User: A leucine sits in a loop of this target, between a proline and a glycine. How does an antibody fit around it?

The target is a FeoA-like domain protein from Verrucomicrobiae: MSDHKSLGQLAVGESAILDEMALPEAASMRLQEMGLLPGASIRLVRRAPLGCPMEFEVAGSRLAIRVSDASNIFVQ

The starting antibody Fv is: VH: QVQLVQSGAEVKKPGASVKVSCKASGYISTDSYFHWVRQAPGQGLEWMGEINPNNGETNYNEKFNTRVTMTRDTSTSTVYMELSSLRSEDTAVYYCVLDHQVGGGPFVLYWGQGTTVTVSS VL: DIQLTQSPSFLSASVGDRVTITCSASTSVNYLEWYQQKPGKAPKLLIYTTDTLDSGVPSRFSGSGSGTEFTLTISSLQPEDFATYYCHQASSSPSTFGQGTKLEIK

Co-folded model of the target and the binder:
């Protein structure tokens, strides 16, 4: 069993390659439509105090994701 | 600049519910989140949960999950925290906190003035 | 839940002193925040993402650390710095605060 790192564990400025999501279907589909697909490169740009949201860059666009969702989005 | 104004102090009996409001004066971006944080007298800070004021999605501290409900009214830029089945240990100052980002800039925290809730037996 | 334990719980110091407050996490966290609170007032953010000063915070404040051990340092204590200080993590939900460190004038 490998340790599976999530988006919630990225440091500010760190990039990673998206692997899979463990989210409800509607949330997963919405994020995939915004570019969060397996193999996509994603970078943590900024983190709000108190934790939410986390602001990511994917495919040249900015995307805000709450920490509880980011913890269920995994990277390679 | 955003200013957060919370509803006034409340005195409740054990078993009752309390609903605290937090109204934002000023513009609130779509990337903002509200948090509720409480502080019992002479004690530290406790995070209760968060709400996205634009879509209403919530995430609660599991300690409160069966007793807390957070809601919002988009037309008035107001969020609410309701805590039910009150106990004496729920006596605290309740703060709303806004994590606000304007124009892709840094996040700025705004704190409400706090609402004292006293639960007396 | 990640438990944060601050050390010391109480600290007495003089103006001009260098002060260090530590925060230990029960498991590894990616970053830590520090808040200052004065009596009767809401907390004020000092440091986020471990070592980044919030806007308007004096440069005498600094943060450092990683993993489970983090520090807040005040390089030369000023009269307005007497307050209670809290560490905070949101790497894992629920976010949690340390129990606080009360910094008093000696």
């Amino acid at each position: 069993m490998s340790d599976h790192k999530s988006l919630g564990q990225l440091a500010v400025g760190e990039s990673a390659i998206l692997d899979e999501m463990a989210l409800p279907e509607a949330a997963s589909m919405r994020l995939q439509e915004m570019g969060l697909l397996p193999g996509a490169s994603i970078r943590l740009v900024r983190r709000a105090p108190l934790g939410c949201p986390m602001e990511f860059e994917v495919a040249g666009s900015r995307l805000a994701i709450r920490v509880s969702d980011a913890s269920n989005i995994f990277v390679q | 600049q955003v200013q957060l104004v919370q509803s006034g102090a409340e005195v409740k009996k054990p078993g009752a519910s309390v609903k605290v409001s937090c109204k934002a004066s000023g513009y609130i971006s779509t990337d903002s989140y509200f948090h509720w944080v409480r502080q019992a007298p002479g004690q530290g800070l406790e995070w209760m949960g968060e709400i996205n004021p634009n879509n209403g999605e919530t995430n609660y501290n599991e300690k409160f999950n069966t007793r807390v409900t957070m809601t919002r009214d988009t037309s008035t830029s107001t969020v609410y925290m309701e805590l039910s089945s009150l106990r004496s240990e729920d006596t605290a100052v309740y703060y709303c906190v806004l994590d606000h980002q304007v124009g892709g800039g840094p996040f700025v925290l705004y704190w409400g003035q706090g609402t004292t809730v006293t639960v007396s037996s | 839940d990640i438990q944060l334990t601050q050390s010391p719980s109480f600290l007495s110091a003089s103006v001009g002193d260098r002060v260090t407050i530590t925060c230990s996490a029960s498991t590894s966290v990616n970053y830590l925040e520090w808040y200052q609170q004065k009596p009767g007032k809401a907390p004020k953010l000092l440091i986020y993402t471990t070592d980044t000063l919030d806007s308007g915070v004096p440069s005498r404040f600094s943060g450092s650390g990683s993993g489970t051990e983090f520090t807040l340092t005040i390089s030369s204590l000023q009269p307005e710095d007497f307050a209670t200080y809290y560490c905070h993590q949101a790497s894992s939900s629920p976010s949690t605060f340390g129990q606080g460190t009360k910094l008093e004038i000696k």

Model: That is Leu50, numbering sequentially along each chain, antibody included. Heavy-chain His35, Val97 and Leu109 and light-chain His88 surround it. Every structure and outcome here is a prediction, with no measurement behind it.

User: Suppose the starting design, our incumbent, acquires heavy-chain L109Y and light-chain N30V and Y31F. Which way does binding move?

Model: Downward, the predictions say. Leu109 rests against the target's Pro49 and Leu50, Asn30 hydrogen-bonds to its Gly8 and Gln9 backbone, and Tyr31 to its Arg47. Valine and phenylalanine lack those polar groups, but the candidate has no reliable placement, so the cause is uncertain.

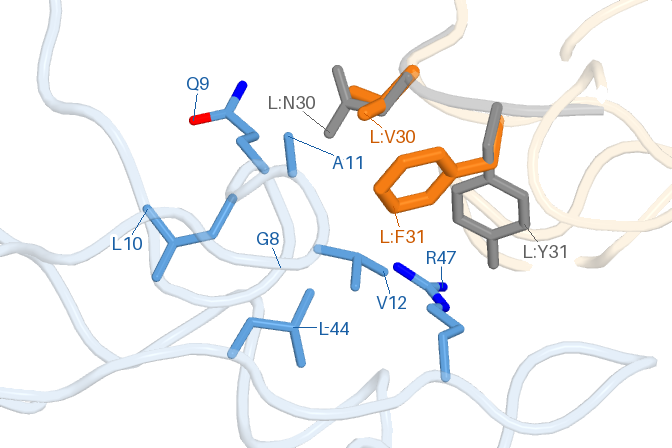
Light-chain Y31F and N30V overlaid on the earlier pose near target Gly8, Gln9 and Arg47, with old side chains gray, new ones orange and target residues blue. Dashes in these pictures mark polar contacts in a single prediction; the text counts only contacts that most of the models share.

User: Light-chain Y31E and S91Y would impair recognition. True?

Model: Not true; predicted recognition improves greatly, making this the incumbent. Glu31 trades tyrosine's bond to target Arg47 for one to the Val12 backbone. Where Ser91 only grazes the target, Tyr91 lies against Gln9 and its backbone bonds to Arg47. Light-chain Thr49 also reaches Val12, so broader coverage may explain the joint gain.

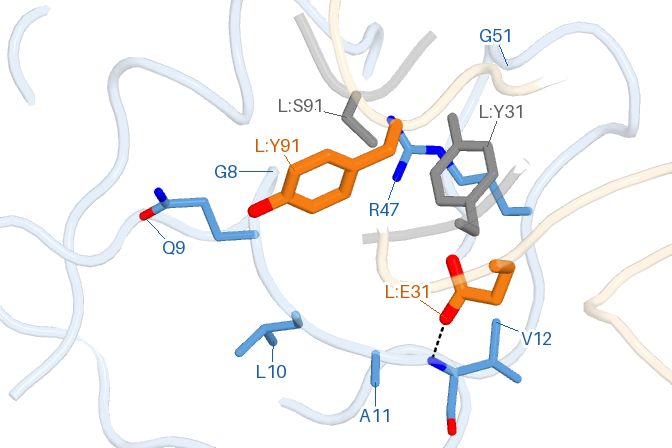
Light-chain Y31E and S91Y beside target Gln9, Val12 and Arg47.

User: Could heavy-chain T58L and D99R give a tighter hold?

Model: No, a far looser one is predicted, with no dependable pose. Thr58 only brushes target Arg66, but Asp99, in CDR-H3, touches Ala48 and bonds to the Leu50 backbone. A long, positive arginine probably fits poorly there.

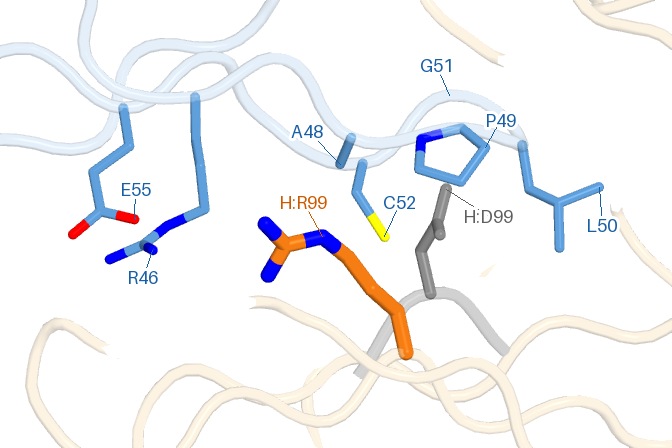
Heavy-chain D99R near target Ala48, Pro49 and Leu50.

User: What do heavy-chain Y33W, Q101E and P106E, with light-chain Y91D, do to binding?

Model: They weaken predicted binding sharply, leaving the pose unresolved. Tyr33 covers target Cys52, Pro53 and Arg66, Pro106 skims Arg46, and Tyr91 meets Gln9. Gln101 bonds to target Glu55, which could repel a glutamate, though no change is isolated.

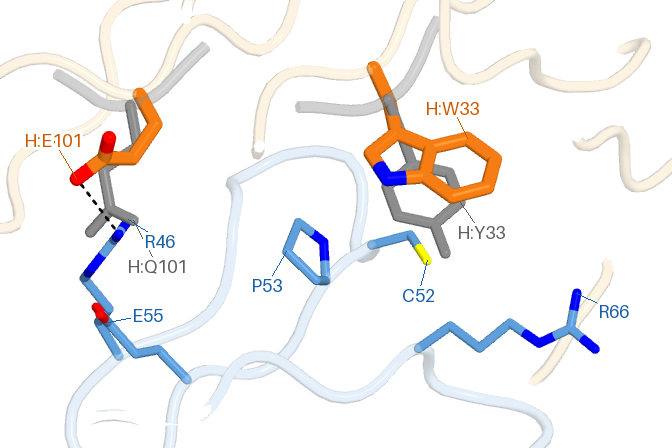
Heavy-chain Y33W and Q101E near target Cys52, Pro53, Glu55 and Arg66.

User: How would heavy-chain G104D and light-chain S95R change the interaction?

Model: They are expected to weaken it. Arg95 bonds to the backbone of target Leu50, which serine hardly reaches. Asp104 keeps glycine's backbone bond to Arg46 but brings negative charge near Glu55. Heavy-chain Asp99 also loses its loop contacts, perhaps outweighing new ones from light-chain Glu31 and Glu33.

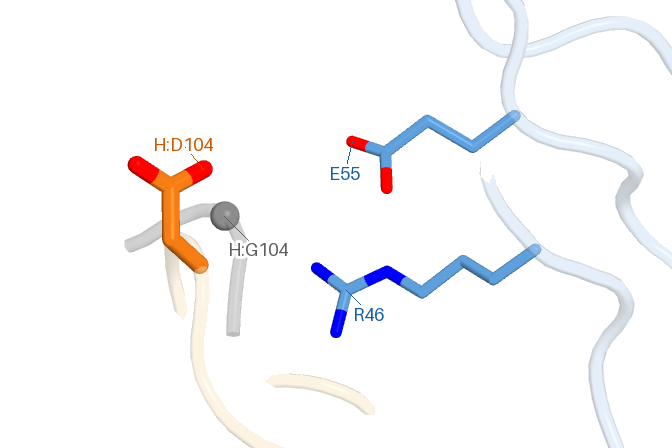
Heavy-chain G104D beside target Arg46 and Glu55.

User: Should I expect heavy-chain F107G and light-chain A90Q to boost binding?

Model: No, expect a steep decline, with no credible modelled pose. Phe107 spans the target from Arg46 to Pro49 and reaches Pro53, a surface glycine cannot cover. Ala90 tucks against Leu50, where glutamine may be too large.

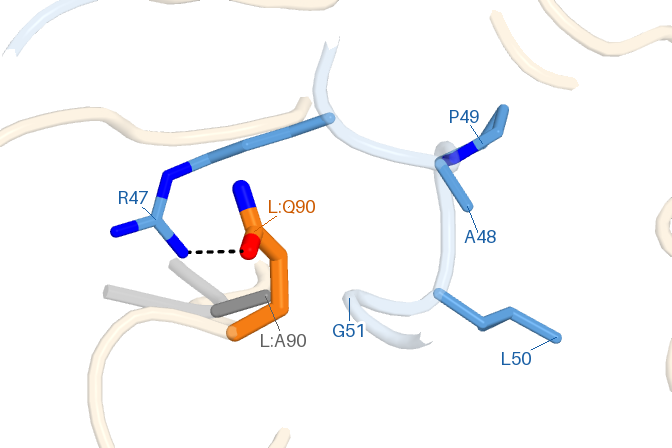
Light-chain A90Q near target Arg47 and Leu50.

User: If the incumbent takes heavy-chain Y33L and G105Q, where does binding go?

Model: Far downward, by prediction. Leu33 keeps tyrosine's contact with target Cys52 and Pro53 but misses Arg66. Gln105 loses glycine's backbone bond to Arg46, possibly because that bond needs a flexible loop.

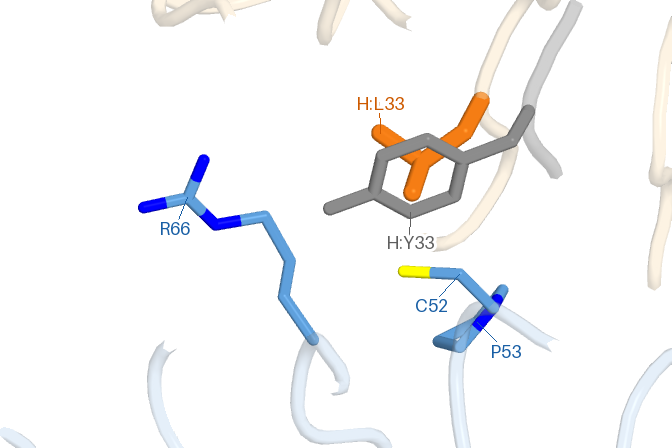
Heavy-chain Y33L beside target Cys52, Pro53 and Arg66.

User: Heavy-chain Q101K, G104D and L109D, plus light-chain S95R, would impair recognition. True?

Model: Not true; modelled recognition improves, and this becomes the incumbent. Lys101 turns glutamine's hydrogen bond with target Glu55 into a salt bridge, despite Arg46 nearby. Asp104 and Arg95 bond as in the earlier candidate, while Asp109 gives up most of leucine's contact with Pro49 and Leu50. Since G104D and S95R alone fare worse, Q101K, L109D or both make the difference; lysine plausibly offsets the neighbouring acids.

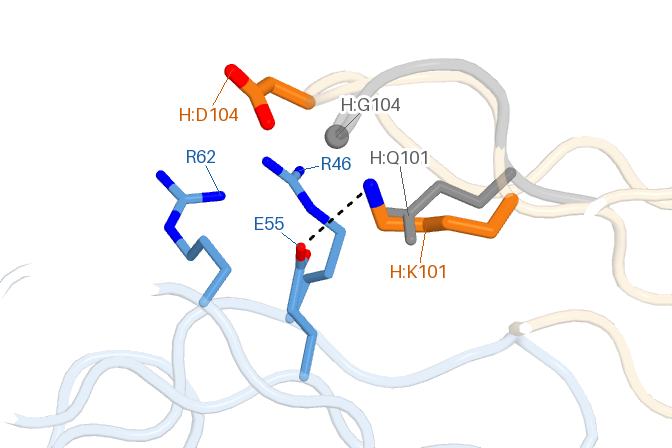
Heavy-chain Q101K and G104D near target Arg46, Glu55 and Arg62.

User: Could heavy-chain D31N, D99E, G105K and F107L tighten the hold?

Model: No, the computed hold is much looser and the placement uncertain. Asp31 touches target Ala64, Gly105 bonds to Arg46, and Asp99 and Phe107 line the Leu50 loop. A longer acid and a missing ring may spoil that fit.

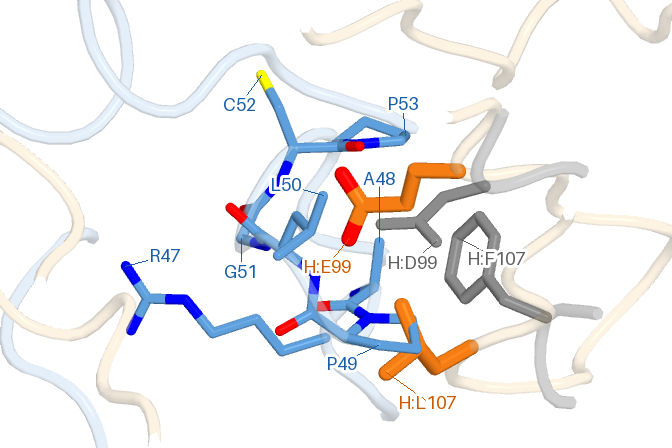
Heavy-chain F107L and D99E overlaid on the earlier pose along target Arg47 to Pro53.

User: What do heavy-chain Y33E and K101G do, alongside light-chain E31N and Y91S?

Model: They greatly weaken predicted binding. Glu33 gains a salt bridge to target Arg66 but leaves Pro53. Gly101 drops the Glu55 bridge, Asn31 the Val12 bond, and Ser91 the Gln9 contact. The new charge pair apparently cannot cover these losses.

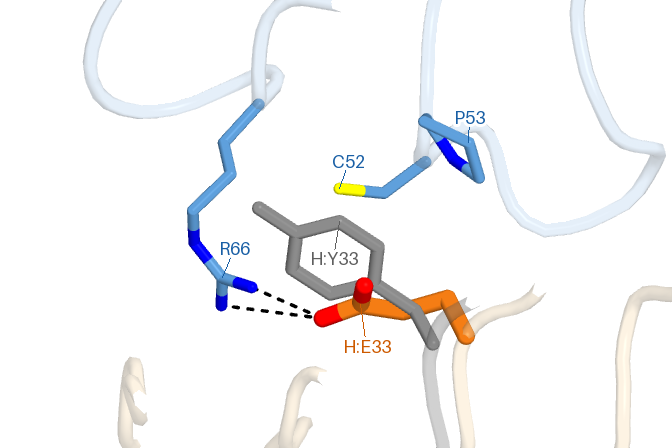
Heavy-chain Y33E beside target Cys52, Pro53 and Arg66.

User: How would light-chain N30D and T49G affect the interaction?

Model: The models weaken it markedly. Asp30 exchanges asparagine's bonds to the target's Gln9 and Leu10 backbone for a Val12 bond and an Arg47 salt bridge. Gly49 loses threonine's contact with Val12, and light-chain Glu31 loses its bond there. Unlike asparagine, aspartate cannot donate side-chain hydrogen bonds, which may drive the rearrangement.

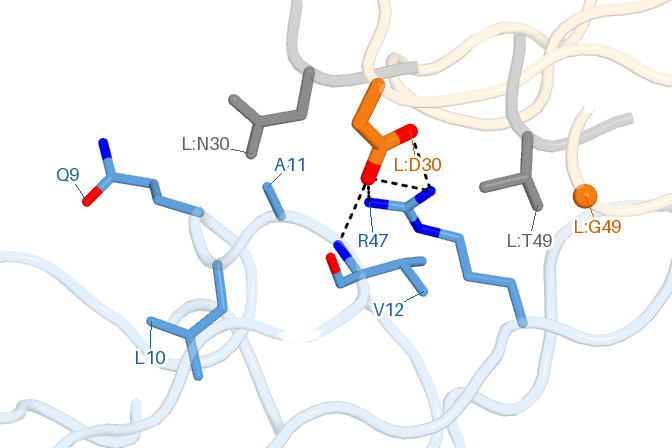
Light-chain N30D and T49G near target Gln9, Leu10, Val12 and Arg47.

User: Should I expect a boost from heavy-chain E57Y with light-chain D51S and T52N?

Model: Yes, a boost is predicted, and this candidate takes over as incumbent. Tyr57, in CDR-H2, gives up glutamate's salt bridge to target Arg66 but still lies against it and adds a hydrogen bond to Ser68. Neither light-chain position keeps steady target contact, before or after, so tyrosine is the likeliest contributor, though it is not isolated.

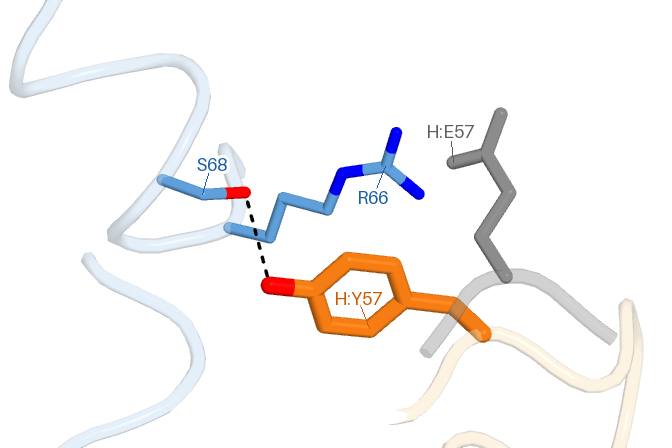
Heavy-chain E57Y beside target Arg66 and Ser68.

User: Imagine adding heavy-chain D31H and light-chain N30Y, H88N and Y91E. Which way does binding move?

Model: Steeply downward in the predictions, with no settled pose. His88 bonds to the target's Pro49 backbone and touches Leu50, while Asp31 meets Ala64. Asn30 and Tyr91 hold the region around Gln9. Any of these contacts could suffer.

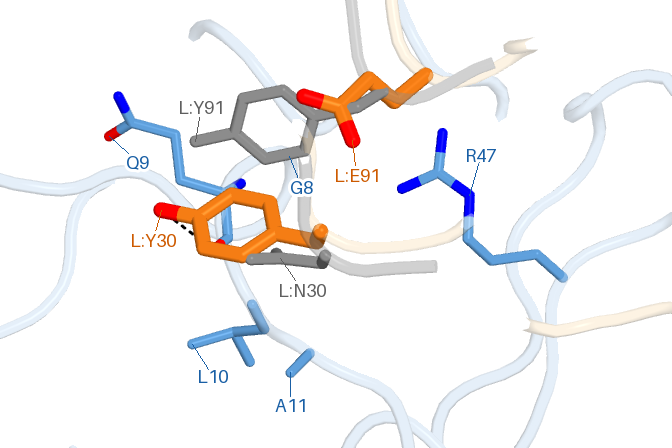
Light-chain N30Y and Y91E near target Gln9, Leu10 and Ala11.

User: Heavy-chain Y33W, V97T and G105R, with light-chain T49V, would impair recognition. True?

Model: True, predicted recognition falls severely and no pose is trustworthy. Tyr33 meets target Cys52 and Pro53, Val97 meets Leu50, Gly105 bonds to Arg46, and Thr49 touches Val12. Extra bulk, or a hydroxyl beside Leu50, could be responsible.

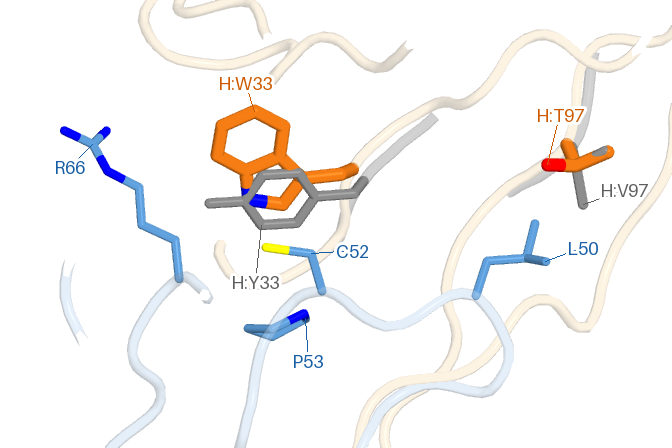
Heavy-chain Y33W and V97T overlaid on the earlier pose near target Leu50, Cys52 and Pro53.

User: Could heavy-chain D31S, Y33H, Y57R and D99S give a tighter hold?

Model: No, a far looser one is expected. His33 keeps tyrosine's contacts and bonds to target Arg66, but Ser31 loosens from Ala64, and Arg57 loses the Arg66 contact and Ser68 bond. Ser99 forfeits aspartate's grip on Ala48 through Leu50. New hydrogen bonds nearby apparently cannot compensate.

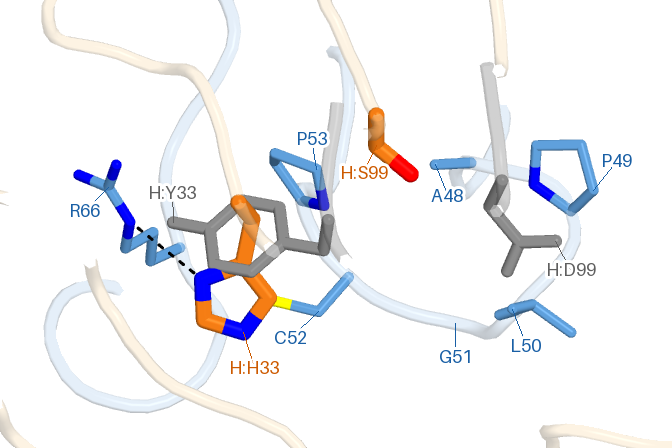
Heavy-chain Y33H and D99S near target Leu50, Cys52, Pro53 and Arg66.

User: Which design comes out best, and what does this target want?

Model: The best, predicted to bind far better than the start, carries heavy-chain E57Y, Q101K, G104D and L109D and light-chain Y31E, D51S, T52N, S91Y and S95R: VH: QVQLVQSGAEVKKPGASVKVSCKASGYISTDSYFHWVRQAPGQGLEWMGEINPNNGYTNYNEKFNTRVTMTRDTSTSTVYMELSSLRSEDTAVYYCVLDHKVGDGPFVDYWGQGTTVTVSS VL: DIQLTQSPSFLSASVGDRVTITCSASTSVNELEWYQQKPGKAPKLLIYTTSNLDSGVPSRFSGSGSGTEFTLTISSLQPEDFATYYCHQAYSSPRTFGQGTKLEIK

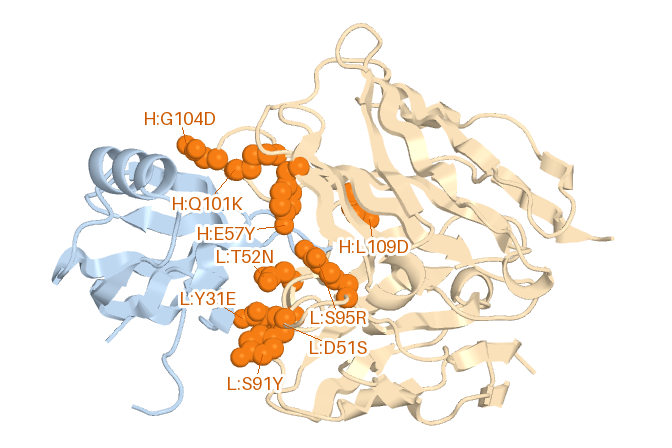
The final complex, with the target pale blue, the binder pale orange and side chains that differ from the start as orange spheres.

The predictions favor enclosing the target's Arg46 to Pro53 stretch. On the heavy chain, that means aromatic Tyr33 and Phe107, nonpolar Val97, short acidic Asp99 and flexible Gly105; on the light chain, His88 and small Ala90.

Around that core, they favor heavy-chain Lys101 opposite Glu55 and Tyr57 against Arg66 and Ser68. Along target Gln9 to Val12, they favor hydrogen bonds from light-chain Asn30 and Glu31, supported by Thr49 and Tyr91.

They disfavor resizing core side chains, placing acid near Glu55 without a balancing positive charge, and sacrificing close fit for salt bridges to the target's arginines. Because every candidate combines changes, each single-position preference remains an inference.